# Side-chain edits at the interface of a minibinder with the ORF2 protein

Target, the ORF2 protein from Lactobacillaceae (possibly a single domain): MKETFTFHISNFSNPAETLRKSREYFGNIDHSKTEQNIVLISKTKKEVATKLLGSFIKTHDEKQKREARKYKTVDNFLEKQFLINRRKAKNWKGKGDRDCAQLIVQIGQAGDNLDRNKLATVLQDFGNKMVNVLGKRVVAASVHMDEQTPHLQIDYLPIFKDKRASFRIGNSGMFRQITKNGNGREAFKMFRTATTNEMKKSLKKNYPEIEIEKSKNLRLEELEKQVKELKRQGYDIRRPEQTIERELERTR

Starting binder, 66 residues: MKLYKNGKELTEDQVAEIQEALETIAYYLKNGVKSEEDEDRYEDALISLANYVGDEIVDIVEKKLA

This is the structural model for those sequences.
């Protein structure tokens, strides 16, 4: 039987929500089923970032003559790195953390008559593979059984080393490093293809009756108003660098 | 603005990610990609958009914004 395969990467996440340790949740959660969740990784953003970046920040700061050029803390480093991605559409406000990324993986949709125990096994097997690929970047990873459709949710810091041997954060750079492809967009395509093939192997092993097909994309006509408005405004938007400076000044 | 994928409404954060990606792409098409940091930001925006719309539509959007 053919089922949709959802593979979704976002540049925001909420690790506390992923682990069901938040006061706020963004989905319809049946809390009576939360004990059925399979937690693969349970860390904090601060723990992961401190382990990966602490030595780098210390070494960087020792070389800086000016106090204003020092990162000082992992939190300041993360804030600076993710402020370039923290831009909200006019009058809209996102609620997720922009200093952590998220991978969601799902087979099927709400109302499907799939074996939930077999799905949990598939998602756990695939999830362990993804945790190995992402490595020490992973903050939280859980198979959620407490929503309508079982899914894997992985929150991670997309840390990579740039050409100057400095650590930076961004999905493009992380995918280039993981795939060894110098083009970030092609690196993402390679990563998506490789992970789709790994899901097919996990299904063949644990739920062979399922054949996956790609989930439908958002259509251009649903974006058409936004594209036309940007053209009408003549792309009168602030430069990313200027926005980052103003955000940093506000958060001091 | 409300957007839908597979009949499911996108969250405020997902809509904000799409809008931010479109604005970033438009900015760099107008002003140019001049540094390694600019390239990373442009590529991140393309990846964010492609995640919602697929690679073919990203190419169409780049042409429409150019």
């Amino acid at each position: 039987m053919k089922e949709t395969f959802t593979f979704h990467i976002s540049n925001f996440s909420n690790p506390a929500e992923t682990l069901r340790k938040s006061r706020e949740y963004f989905g319809n959660i049946d809390h009576s089923k939360t004990e059925q969740n399979i937690v693969l990784i349970s860390k904090t953003k601060k723990e992961v970032a401190t382990k990966l970046l602490g030595s780098f920040i210390k070494t960087h700061d020792e070389k800086q003559k000016r106090e204003a050029r020092k990162y000082k803390t992992v939190d300041n480093f993360l804030e600076k790195q993710f402020l370039i991605n923290r831009r909200k559409a006019k009058n809209w406000k996102g609620k997720g953390d922009r200093d952590c990324a998220q991978l969601i993986v799902q087979i099927g949709q709400a109302g499907d008559n799939l074996d939930r125990n077999k799905l949990a096994t598939v998602l756990q097997d695939f999830g362990n593979k993804m945790v190995n690929v992402l490595g020490k970047r992973v903050v939280a990873a859980s198979v959620h059984m407490d929503e309508q459709t079982p899914h894997l949710q992985i929150d991670y810091l997309p840390i990579f080393k740039d050409k100057r041997a400095s650590f930076r954060i961004g999905n493009s750079g992380m995918f280039r490093q993981i795939t060894k492809n110098g083009n970030g967009r092609e690196a993402f395509k390679m990563f998506r293809t490789a992970t789709t093939n790994e899901m097919k192997k996990s299904l063949k092993k644990n739920y062979p009756e399922i054949e996956i097909e790609k989930s439908k994309n958002l259509r251009l006509e649903e974006l058409e108003k936004q594209v036309k408005e940007l053209k009408r405004q003549g792309y009168d938007i602030r430069r990313p660098e200027q926005t980052i400076e103003r955000e940093l000044e506000r958060t001091r | 603005m409300k957007l839908y994928k597979n009949g499911k409404e996108l969250t405020e954060d997902q809509v904000a990610e799409i809008q931010e990606a479109l604005e970033t792409i438009a900015y760099y098409l107008k002003n140019g990609v001049k540094s390694e940091e600019d390239e990373d930001r442009y590529e991140d925006a393309l990846i964010s958009l492609a995640n919602y719309v697929g690679d073919e539509i990203v190419d169409i959007v780049e042409k429409k914004l150019a």

The binder's three helices met an extended site. Helix 1 reached the target's Asn11, Phe12 and Arg98. Helix 2 lay against target Ser172, Phe175, Arg176 and Phe188, ending near His8 and Leu218, while helix 3 faced target Arg185, Leu220 and Val227. All structures and binding effects were computed with a model, and none was measured. Each mutant was built on the best design so far, the incumbent, and judged against it.

## Helices 1 and 2 and the acidic face of helix 3

Changing glutamate 20 to proline was predicted to weaken binding greatly. The binder's Glu20 had formed a salt bridge with target Arg98, whereas proline only grazed target Arg87 and Lys88. Proline also lacks a backbone amide hydrogen and may have distorted helix 1.

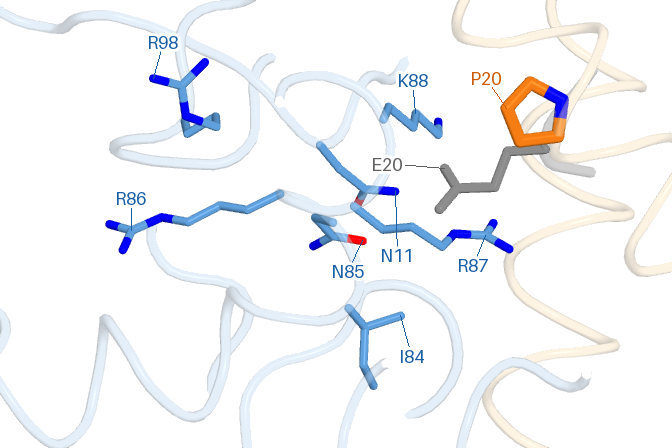
Glutamate 20 to proline near target Arg87, Lys88 and Arg98, with the old side chain gray, the new one orange and target residues blue. In every panel, a dashed line is a polar contact in that particular model; some don't hold up in repeat predictions, and the text doesn't count them.

The combined effect of glutamate 12 to aspartate, glutamate 43 to threonine and aspartate 44 to glutamate was a reduction in predicted binding. The binder's Thr43 still hydrogen-bonded to target Ser172 but gave up a salt bridge with Arg176. Binder residue 44 traded the backbone of target Ser172 for Asn11, residue 12 lost its faint contacts, and the pose shifted. No single edit could be blamed.

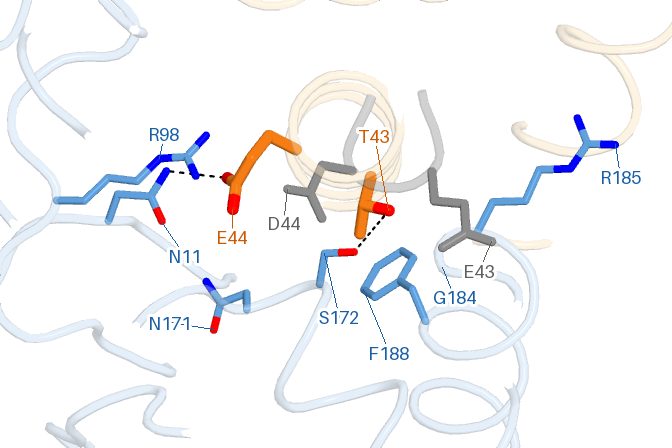
Glutamate 43 to threonine and aspartate 44 to glutamate, with target Asn11, Ser172 and Gly184.

For glutamate 62 to aspartate, modelled binding was lower. The shorter acid retained the salt bridge with target Arg185, although the binder's Asp55 lost a backbone hydrogen bond to that arginine. Preserving the charge pair was evidently not enough.

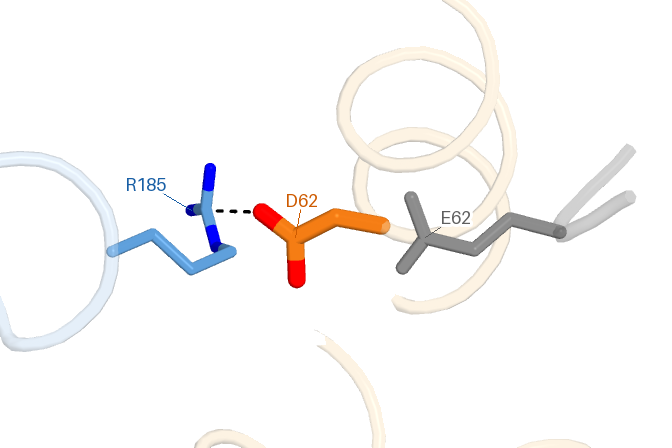
Glutamate 62 to aspartate beside target Arg185, with the old binder laid onto the new pose.

In our computational screen, glutamine 19 to methionine strengthened binding, and this mutant became the incumbent. Glutamine had rested against target Gln226; methionine did so too and also reached target Trp92. A flexible, nonpolar side chain plausibly suited that aromatic neighbor, although the tryptophan contact did not persist in later models.

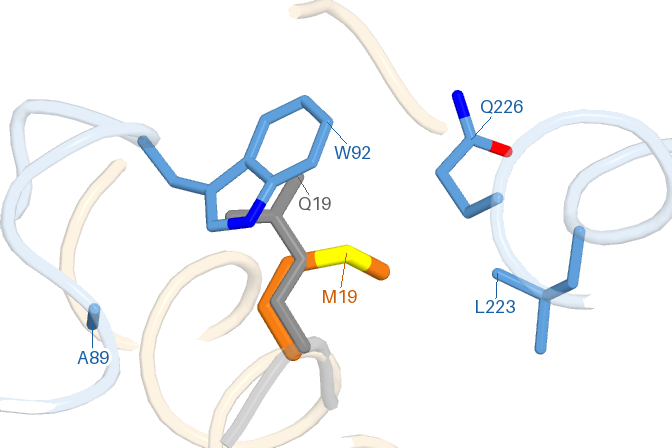
Glutamine 19 to methionine, with target Trp92 and Gln226.

The predicted effect of glutamate 62 to lysine was an improvement, and the edit was carried forward. It replaced the salt bridge to target Arg185 with a like-charge pairing, so the local contacts did not explain the gain. Elsewhere, the binder's Glu37 and Asp55 acquired salt bridges with target Arg168 and Lys189, respectively, which may have compensated.

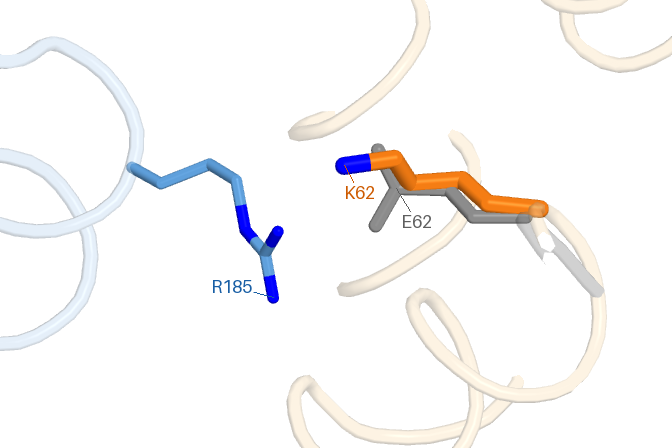
Glutamate 62 to lysine beside target Arg185.

## The face of helix 1 and the flanks of helix 2

For the mutant combining isoleucine 18 to alanine, glutamate 20 to arginine and asparagine 31 to phenylalanine, computed binding was far lower. The binder's Ala18 no longer reached target Leu223, Arg20 put a positive charge where glutamate had paired with target Arg98, and Phe31 only brushed target Tyr235. As with proline, losing the acid at position 20 may have contributed, but here the edits were not separated.

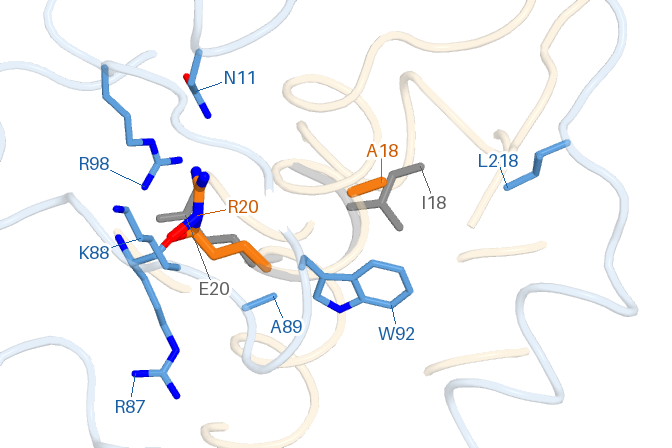
Glutamate 20 to arginine and isoleucine 18 to alanine, with target Lys88, Trp92 and Arg98.

Together, glutamate 23 to asparagine, glutamate 43 to serine and lysine 64 to valine were predicted to weaken binding sharply. Binder residue 23 left target Leu230 and Tyr235 for the backbone of Arg238, while Val64 stayed against target Val227. The binder's Ser43, small and uncharged, lost both the salt bridge to target Arg176 and the hydrogen bond to the Gly184 backbone.

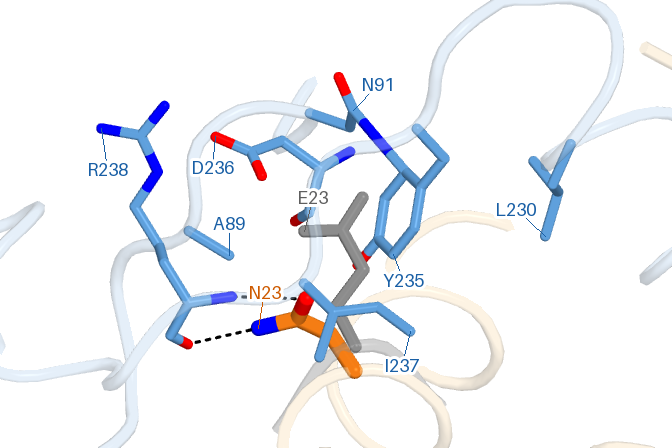
Glutamate 23 to asparagine, with target Leu230, Tyr235 and Arg238.

The joint effect of glutamate 39 to lysine, arginine 41 to alanine and isoleucine 57 to lysine was an improvement in modelled binding, and all three entered the incumbent. The binder's Glu39 had made no stable contact, whereas lysine lay along target Arg176, despite their like charges, and hydrogen-bonded to the Gly182 backbone. Binder residue 41 remained peripheral, and Lys57 kept isoleucine's contact with target Leu220, presumably through its aliphatic stem. The credit could not be divided among them.

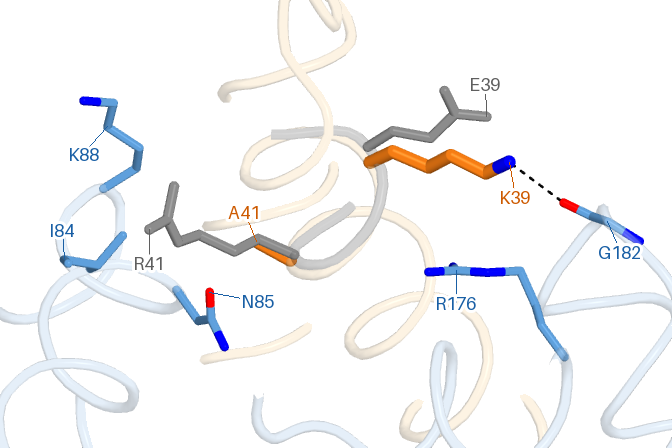
Arginine 41 to alanine and glutamate 39 to lysine, with target Asn85, Arg176 and Gly182.

For leucine 46 to lysine, predicted binding was lower. Both side chains lay against target Arg185, but lysine may have been penalized for bringing a charge to a spot where leucine covered the arginine's hydrocarbon stem. The binder's Leu3 also lost contact with target Glu222 and Leu223.

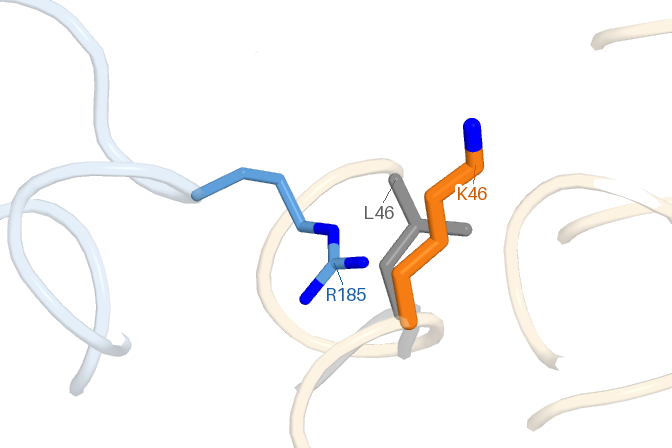
Leucine 46 to lysine against target Arg185.

Changing alanine 41 to leucine was predicted to leave binding essentially unchanged, so alanine stayed. Alanine had scarcely met target Asn85, while leucine reached target Glu241. Nonpolar bulk beside an acid apparently offered little.

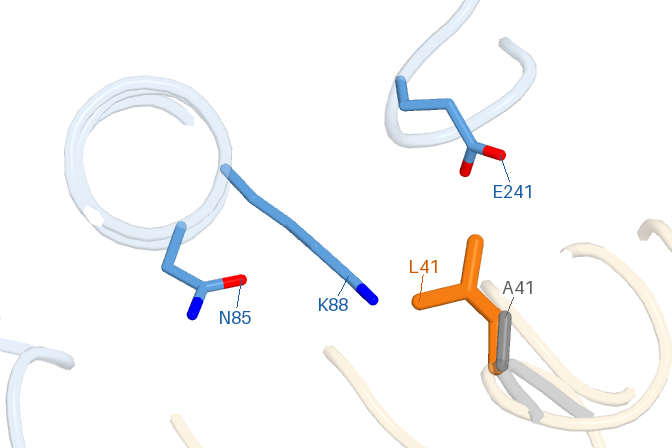
Alanine 41 to leucine, with target Asn85 and Glu241.

## The central contacts of helix 2

The effect of lysine 39 to arginine, tyrosine 52 to methionine and aspartate 59 to glycine was a large reduction in computed binding. The binder's Arg39 kept the bond to target Gly182. Its Met52 still touched target His8 but lost tyrosine's hydrogen bond to it and all contact with target Leu218. Its Gly59 could not bridge to target Arg185, and the pose shifted. Either loss could have mattered, as could glycine's poor helix propensity.

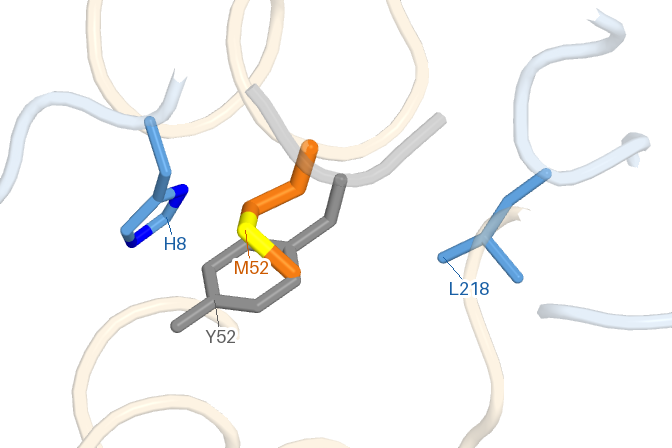
Tyrosine 52 to methionine, with target His8 and Leu218.

For isoleucine 47 to arginine, predicted binding was much lower. Isoleucine had nestled among target Ser172, Phe175, Gly184 and Phe188. The mutant could not be placed reliably, so its contacts were unknown, but a long, charged side chain probably could not be accommodated in that largely nonpolar pocket.

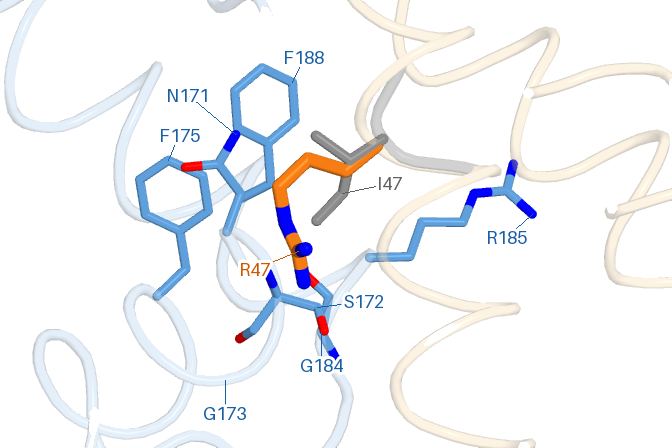
Isoleucine 47 to arginine near target Phe175 and Phe188, with the mutant laid onto the earlier design's pose.

In the screen, glutamate 43 to lysine was predicted to weaken binding severely. Glutamate had paired with target Arg176 and hydrogen-bonded to the Gly184 backbone; lysine did neither and only skimmed the surface. This single edit supported the inference, suggested by the threonine and serine mutants, that the position needed its acid.

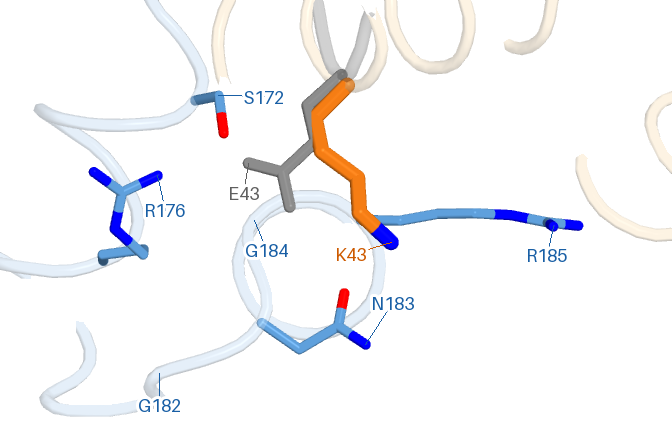
Glutamate 43 to lysine, with target Arg176, Gly184 and Arg185.

## Helix 1 and the surrounding target loops

The predicted effect of aspartate 13 to glutamine, methionine 19 to tyrosine and lysine 39 to serine was a reduction in binding. The binder's Gln13 extended its contacts from target Phe12 to Phe26, Gly94 and Lys95, and Tyr19 remained against target Gln226. Its Ser39, however, lost lysine's hold on target Arg176 and Gly182. That loss may have outweighed the new contacts, though it was not tested alone.

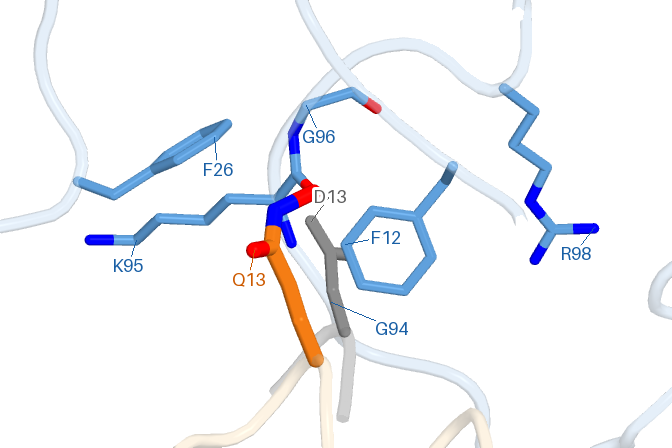
Aspartate 13 to glutamine, with target Phe12, Phe26, Gly94 and Lys95.

For asparagine 6 to glutamine, glutamate 17 to serine and aspartate 55 to threonine together, modelled binding was far lower. The binder's Gln6 stayed near target Gln109 and Lys216 without asparagine's hydrogen bonds. Its Ser17 still bonded to target Asn11, but no longer to the backbone, and its Thr55 surrendered salt bridges with target Arg185 and Lys189. Any of these polar losses could have been responsible.

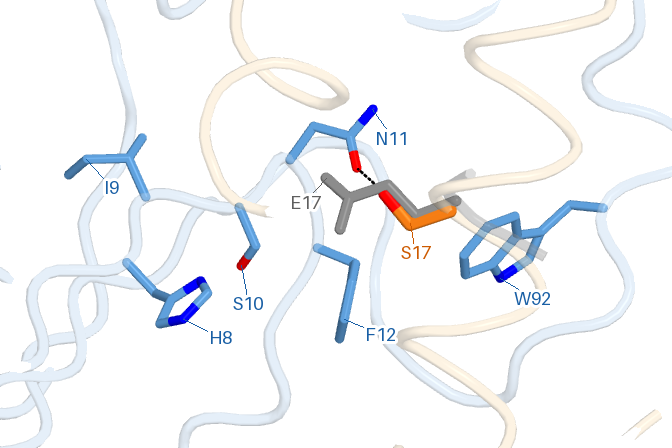
Glutamate 17 to serine, with target Asn11, Phe12 and Trp92.

Alone, glutamate 23 to asparagine was predicted to leave binding about the same, and it was not retained. A marginal contact with target Leu230 became a firmer one. This suggested that the earlier loss involving Asn23 came from its companion edits, although the incumbent had since changed.

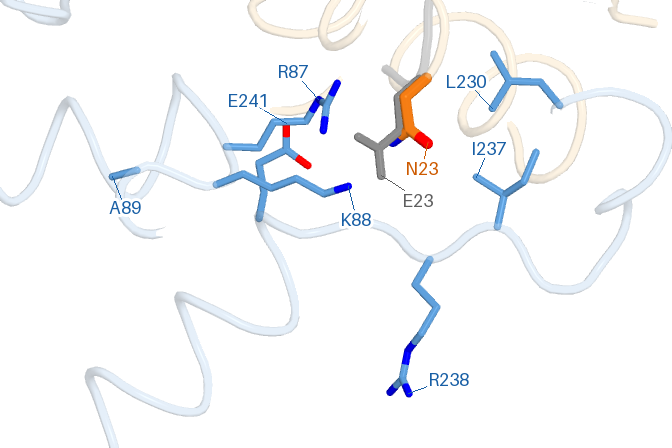
Glutamate 23 to asparagine, with target Leu230 and Arg238.

## The interface as a whole

The best design carried glutamine 19 to methionine, glutamate 39 to lysine, arginine 41 to alanine, isoleucine 57 to lysine and glutamate 62 to lysine. It was predicted to bind far better than the starting binder, with a confidently modelled interface.

Final binder: MKLYKNGKELTEDQVAEIMEALETIAYYLKNGVKSEEDKDAYEDALISLANYVGDEKVDIVKKKLA

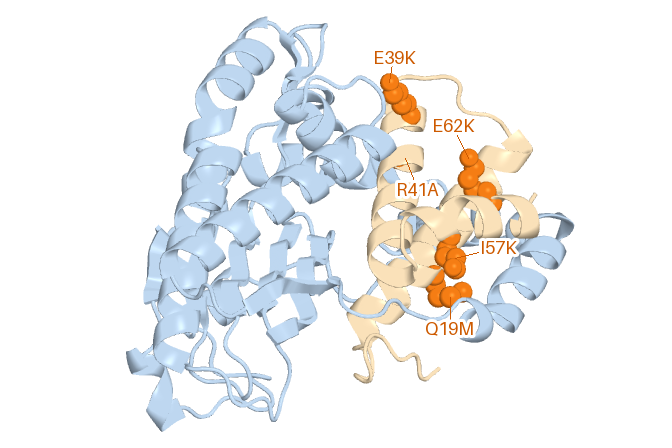
The final complex, with the target pale blue, the binder pale orange and the side chains that differ from the start as orange spheres.

The predictions favored a binder anchored through helix 2, with nonpolar Ile47 against target Phe175 and Phe188, Leu46 against target Arg185, and acidic Glu43 paired with target Arg176. Methionine was preferred to glutamine at binder position 19. Evidence from combined edits, necessarily less certain, favored the binder's Tyr52 at target His8 and Leu218, Asp55 and Asp59 at target Arg185, and Lys39 at the target's Gly182 backbone. Binder positions 23 and 41 tolerated the single edits tried.

The predictions disfavored positive charge at binder positions 43, 46 and 47, and proline or possibly arginine at 20. They did not reward an acid beside every target arginine: at binder position 62, lysine was preferred to both glutamate and aspartate.